Mutations in a minibinder against a chromosome segregation ATPase

A lone phenylalanine sat between charged residues and a stretch of leucines and isoleucines in the mostly helical binding site of the target, a chromosome segregation ATPase. The binder had 64 residues, with two helices joined by a loop. No experiment stood behind the structures or outcomes described here; all were computed.

Target sequence: MPARELQEQLNTLREHREINPPMSESEREDLHELMQQIETKIQLEQATHEQDSSLADGVNLAVERFELEHPTIAGTLRNIVQTLGNIGV

Starting binder: SRARRIRLIESAMRQSAGLIIELQGPLANAKPGEMSEERRQATPRLVDNLQRLYALLERKLAAQ

This is the structural model for those sequences.
């Protein structure tokens, strides 16, 4: 969701650059830097989502390793994985 | 609802913290022969994963 909003803001800034009168060099550089910051935030948000999924997979693998000898631990791990799915991880 | 998501996140945090404590206590003090070698090697990795998961859940809670 935040990446989608950031992309819309970036598109709006690009449109403003096309429509408004010529800017000074300073104003043009400030706008370029802002647009670069927005693009960086989009990339960071996407990487964070991928990292979150990897953590859930790691916990799920631990269920298999503990199920035979420690079924109570495995059961708690399964509950945690289910809760992660319910909150969208 | 926002309240339900908060309660779910907090429940997962409590379960994760409880498991970390249990895994770092009795299982960390197990002597040779009391625990399979596979489980002994897997326990530190699971604790690390649970600690990282706890931090992720804190971020999700702050974003509510």
């Amino acid at each position: 969701m935040p990446a989608r909003e950031l992309q819309e803001q970036l598109n709006t800034l690009r449109e403003h650059r096309e429509i408004n009168p010529p800017m000074s060099e300073s104003e043009r550089e400030d706008l370029h830097e802002l647009m670069q910051q927005i693009e960086t935030k989009i990339q960071l948000e996407q990487a964070t989502h991928e990292q979150d999924s990897s953590l859930a997979d790691g916990v799920n693998l631990a269920v298999e390793r503990f199920e035979l000898e420690h079924p109570t631990i495995a059961g708690t791990l399964r509950n945690i994985v289910q809760t992660l799915g319910n909150i969208g991880v | 609802s926002r309240a339900r998501r908060i309660r779910l996140i907090e429940s997962a945090m409590r379960q994760s913290a409880g498991l970390i404590i249990e895994l770092q206590g009795p299982l960390a003090n197990a002597k040779p022969g009391e625990m399979s070698e596979e489980r002994r090697q897997a326990t530190p990795r699971l604790v690390d994963n649970l600690q990282r998961l706890y931090a992720l859940l804190e971020r999700k809670l702050a974003a509510q």

Each design was made from and compared with the current lead, initially the starting binder. Residues belong to the binder unless marked as the target's.

Design 1. With phenylalanine in place of Gln15, affinity was estimated to be lower than the current lead's. On helix 1, glutamine had rested against target Thr76 and Ile80. The variant gave no reliable pose, so poor accommodation of the ring was only an inference.

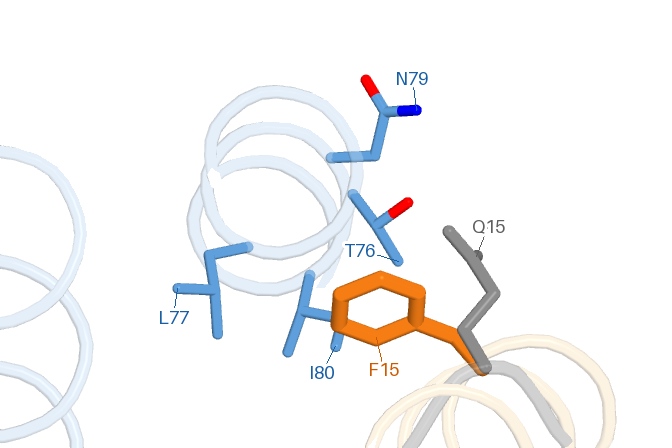
Phenylalanine (orange) in place of Gln15 (gray), overlaid on the earlier pose, with target Thr76 and Ile80 (blue). Each close-up shows one of several predicted models, with close polar atoms joined by dashes; a bond that most other predictions lack is treated as absent in the text.

Design 2. Binding was modelled for lysine in place of Thr43, and the result was a loss. This helix 2 threonine had only grazed target Phe66. No dependable complex emerged, but a long, charged side chain may have been unwelcome there.

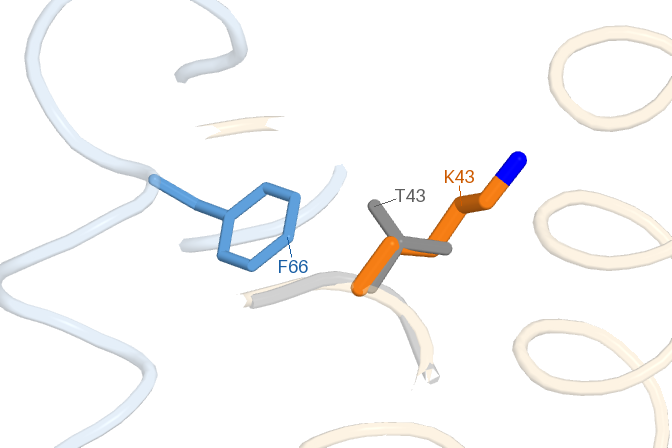
Lysine in place of Thr43, overlaid beside target Phe66.

Design 3. Lysine in place of Arg59 shifted predicted binding unfavorably. The helix 2 arginine had formed a salt bridge with target Asp52, and the variant's placement was uncertain. Since lysine kept the charge, arginine's reach or hydrogen-bonding geometry may have mattered.

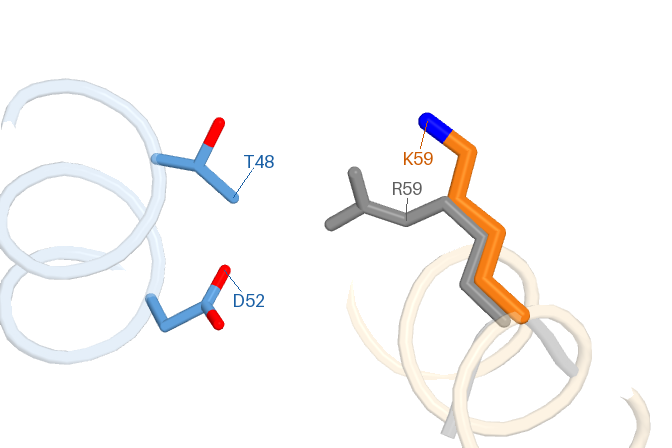
Lysine in place of Arg59, overlaid beside target Thr48 and Asp52.

Design 4. The binder carried asparagine in place of Ala42; computed affinity decreased. Alanine, on helix 2, had scarcely reached target Arg65. With no trustworthy pose for the variant, the contacts left the loss unexplained.

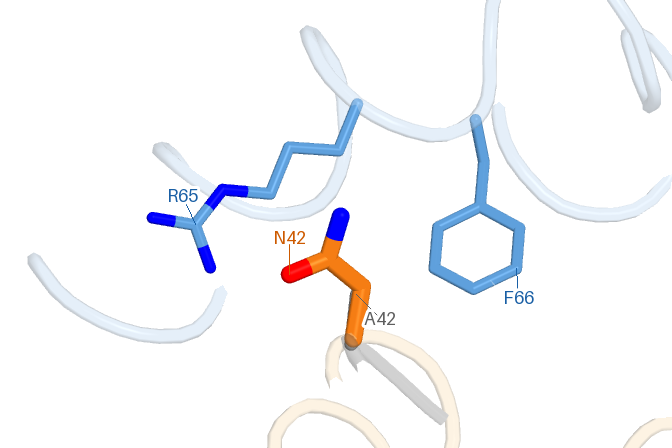
Asparagine in place of Ala42, overlaid beside target Arg65 and Phe66.

Design 5. With proline in place of Leu23, the binder was expected to bind worse. Leucine had lain against target Phe66, and the variant could not be placed reliably. Proline lacks a backbone amide hydrogen and may have distorted helix 1 as well as removing that contact.

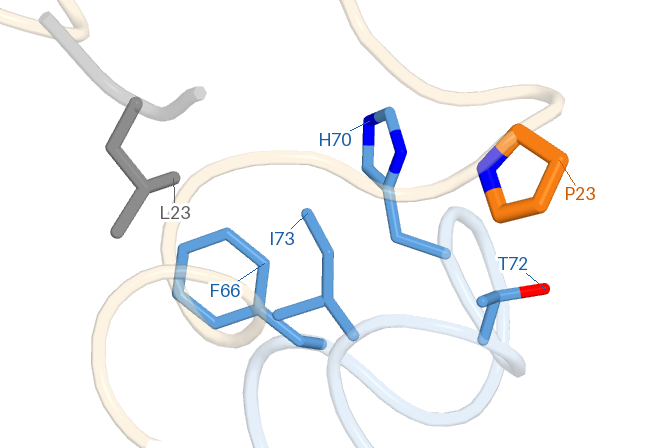
Proline in place of Leu23, overlaid beside target Phe66, His70 and Ile73.

Design 6. The predicted outcome of glutamate in place of Arg45 was an improvement. Arginine had held a positive charge on helix 2 near target Arg65. Glutamate only brushed that residue, suggesting that relief of repulsion mattered more than any new contact. This design became the current lead.

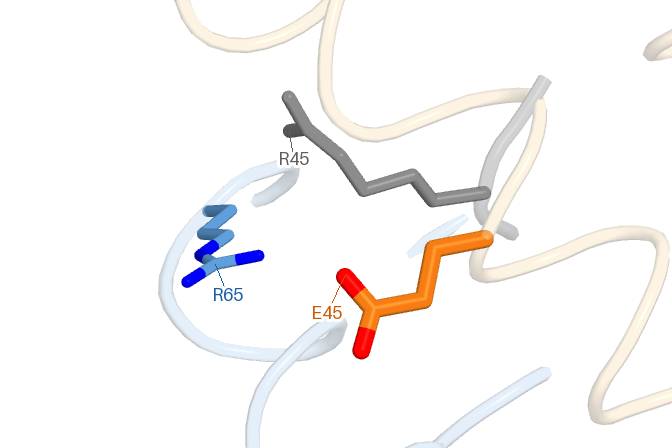
Glutamate in place of Arg45, with target Arg65.

Design 7. With methionine in place of Pro26, affinity was estimated to be far higher. Proline had made no lasting target contact, whereas methionine settled against target His70. Elsewhere, Glu22 met target Ile73 and Glu45 formed a salt bridge with target Arg65, while Arg39 and Asn49 lost packing against target Glu69 and Leu55, respectively. Both the added contacts and a more regular helix 1 could have contributed. The mutation was carried forward.

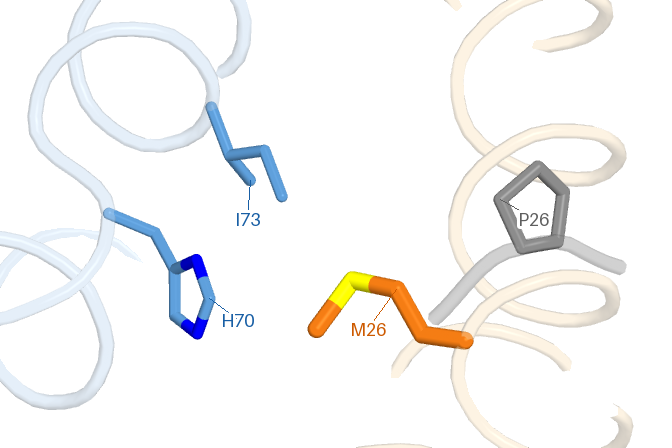
Methionine in place of Pro26, with target His70 and Ile73.

Design 8. Modelling glutamine in place of Leu19 returned a loss in binding. From helix 1, leucine had contacted target Ile73, Thr76 and Leu77; glutamine kept only the first two. Gln15 also lost target Thr76, although some packing appeared elsewhere. A polar amide probably suited this largely nonpolar patch poorly.

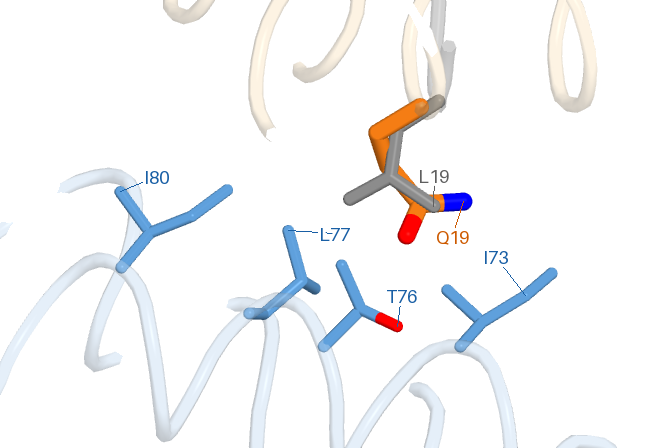
Glutamine in place of Leu19, with target Ile73, Thr76 and Leu77.

Design 9. Tryptophan in place of Glu38 moved computed binding unfavorably. Glutamate had hardly touched target Arg65, whereas tryptophan packed against it, as did Ala42. The extra contact did not explain the loss; removing a negative charge near that arginine may have outweighed it.

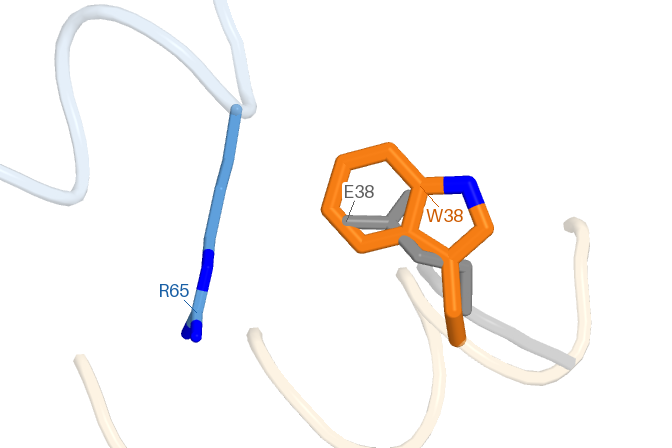
Tryptophan in place of Glu38, with target Arg65.

Design 10. The binder carried histidine in place of Leu53; predicted affinity fell sharply. The helix 2 leucine had met target Leu84, and the variant's pose was unreliable. A polar ring was probably a poor substitute in this hydrophobic pairing.

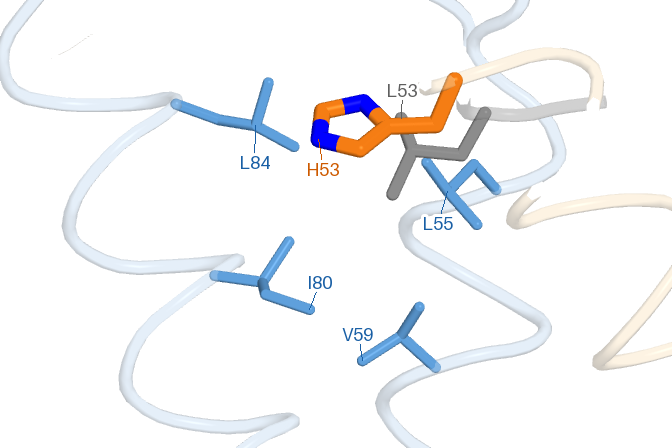
Histidine in place of Leu53, with target Leu55, Val59 and Leu84.

Design 11. With isoleucine in place of Leu53, the binder was expected to bind about the same. Isoleucine retained target Leu84 and added target Leu55 and Val59. Among other shifts, Leu8 lost target Thr83 and Ile87, and Glu45 lost its salt bridge. Gains and losses seemed to balance, and the current lead kept leucine.

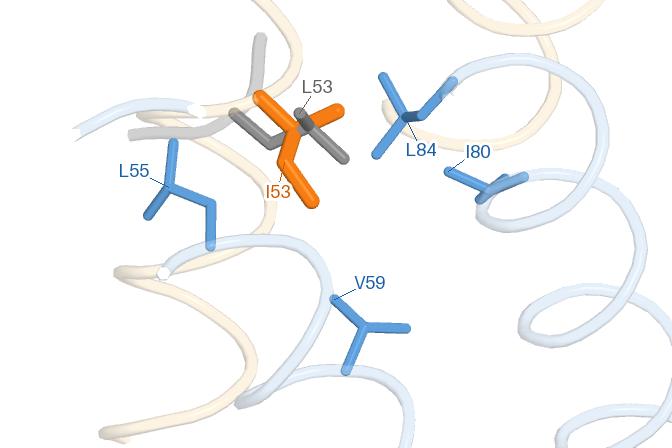
Isoleucine in place of Leu53, with target Leu55, Val59 and Leu84.

Design 12. The computed outcome of glutamate in place of Lys60 was a large loss. Both side chains, late in helix 2, touched target Val89, so packing offered no explanation. Lys60 had paired with target Asp52 in the starting complex, which made repulsion from nearby negative charge a possible cause.

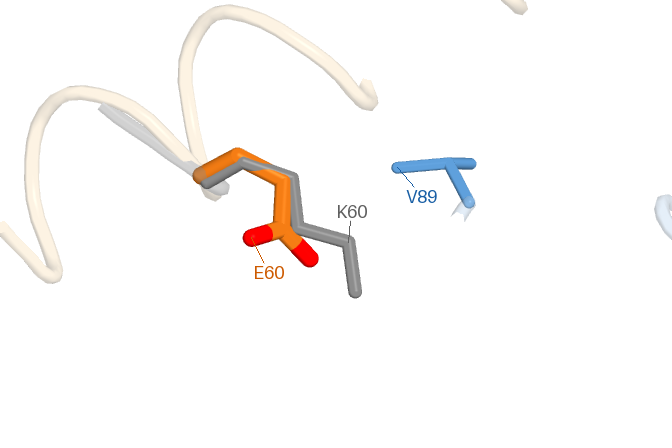
Glutamate in place of Lys60, with the old binder overlaid on the new pose beside target Val89.

Design 13. With lysine in place of Leu19, affinity was estimated to be far lower. Leucine had covered target Ile73, Thr76 and Leu77, and the variant yielded no convincing pose. Together with the glutamine result, this suggested that burying polarity here was costly, and burying a charge more so.

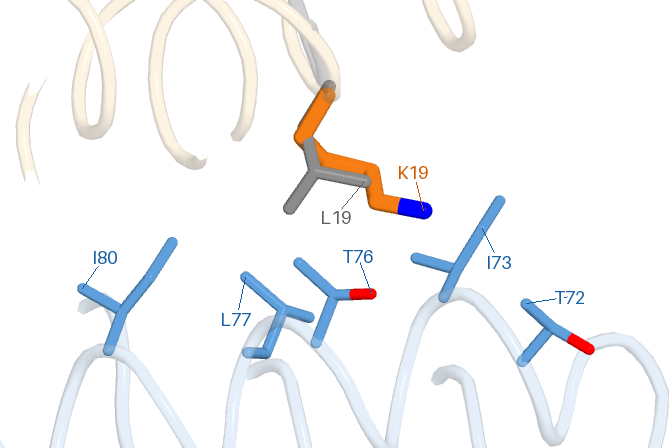
Lysine in place of Leu19, overlaid beside target Ile73, Thr76 and Leu77.

Design 14. Binding was modelled for valine in place of Ser16, and it fell short of the current lead. Serine had only skimmed target Ile80, while valine packed against it. The contacts did not account for the loss, though a beta-branched side chain may have fitted awkwardly at this point in helix 1.

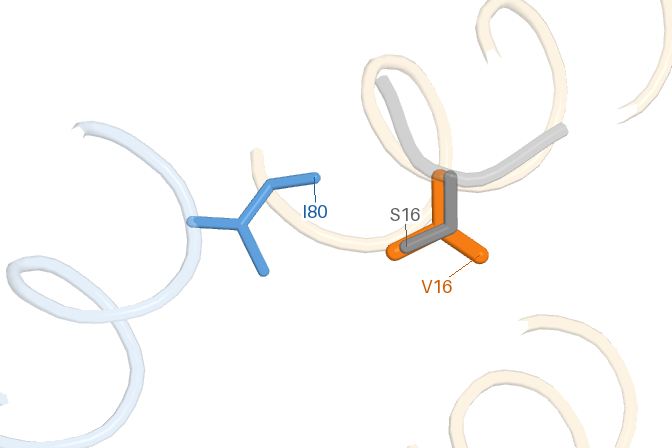
Valine in place of Ser16, with target Ile80.

Design 15. Aspartate in place of Ala42 shifted predicted binding favorably. Where alanine had made little contact, aspartate formed a salt bridge with target Arg65 and leaned on target Phe66. Ser36 gained a hydrogen bond to target Glu69 and Met26 reached target Ile73, while Glu45 gave up its bridge and Leu23 lost target Phe66. The loss with similarly sized asparagine pointed to charge as the benefit, although that design had a different background. This became the current lead.

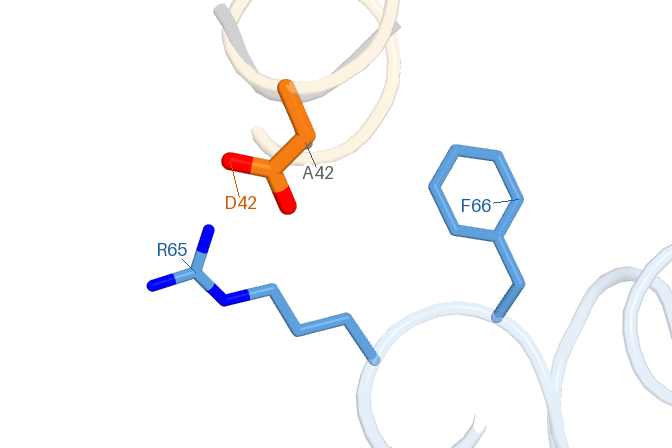
Aspartate in place of Ala42, with target Arg65 and Phe66.

Design 16. The binder carried tryptophan in place of Arg39; computed affinity decreased greatly. On helix 2, arginine had hydrogen-bonded to the backbone of target Arg65 and formed a salt bridge with target Glu69. Tryptophan preserved packing against target Phe66 and His70 but neither polar link, and Ser36 lost its hydrogen bond. Bulk apparently could not replace that network.

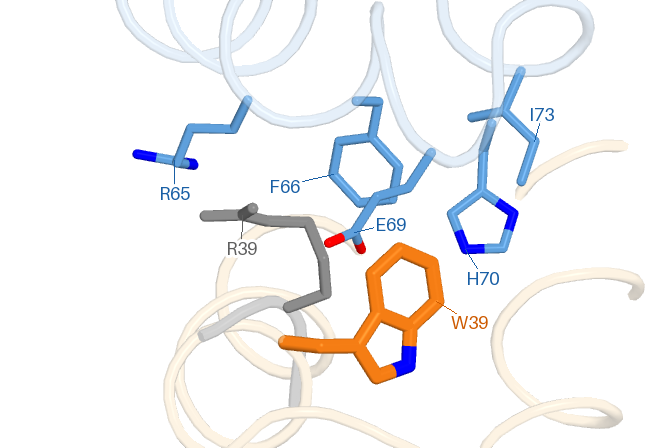
Tryptophan in place of Arg39, with target Arg65, Phe66, Glu69 and His70.

Design 17. With leucine in place of Glu22, the binder was expected to bind much as before. Both residues rested on target Ile73 from helix 1, suggesting that glutamate's methylene groups already supplied enough nonpolar contact. The mutation was not retained.

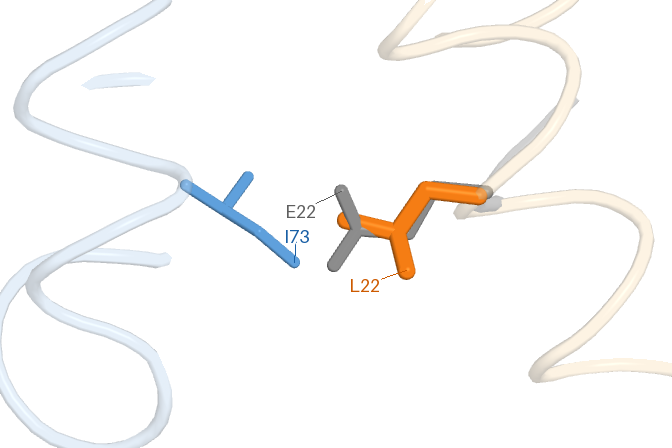
Leucine in place of Glu22, with target Ile73.

Design 18. The predicted outcome of lysine in place of Leu50 was a large loss. The helix 2 leucine had sat against target Leu77. The variant had no dependable pose, but a charge in this hydrophobic region was a likely cause.

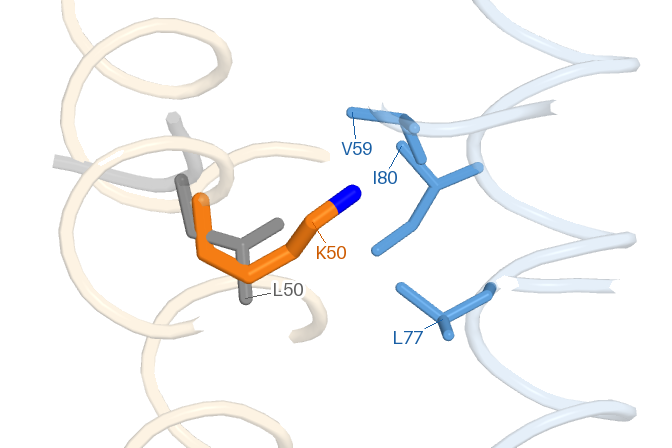
Lysine in place of Leu50, overlaid beside target Val59, Leu77 and Ile80.

Design 15 ranked best overall, with predicted binding far better than the starting binder's. It combined methionine in place of Pro26, aspartate in place of Ala42 and glutamate in place of Arg45.

Final binder: SRARRIRLIESAMRQSAGLIIELQGMLANAKPGEMSEERRQDTPELVDNLQRLYALLERKLAAQ

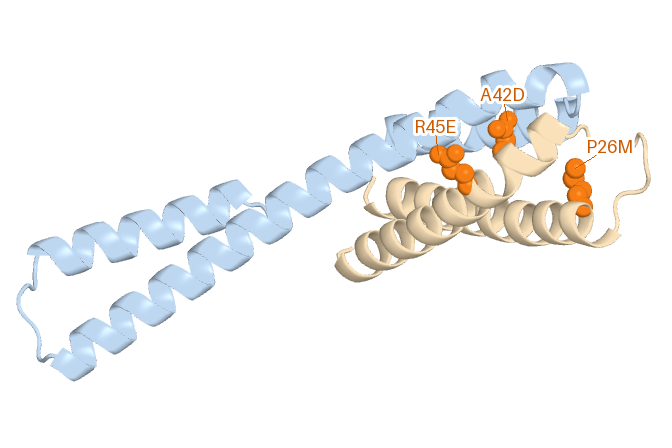
The final complex, with the target pale blue, the binder pale orange and the side chains that differ from the start as orange spheres.

The predictions favored aliphatic side chains along the target's hydrophobic stretch: Leu19 against target Ile73 and Leu77, Leu50 against target Leu77, and leucine or isoleucine at position 53 against target Leu84. Met26 extended the interface at target His70. Around target Arg65, they favored acidic residues at positions 38, 42 and 45, with Arg39 kept to pair with target Glu69. They also favored retaining Gln15, Arg59 and Lys60, while position 22 accepted glutamate or leucine.

They disfavored polar or charged groups at positions 19, 50 and 53, proline at 23 or 26, positive charge at 43 or 45, and negative charge at 60. Extra packing alone, as with Val16 or Trp38, was not enough to improve predicted binding.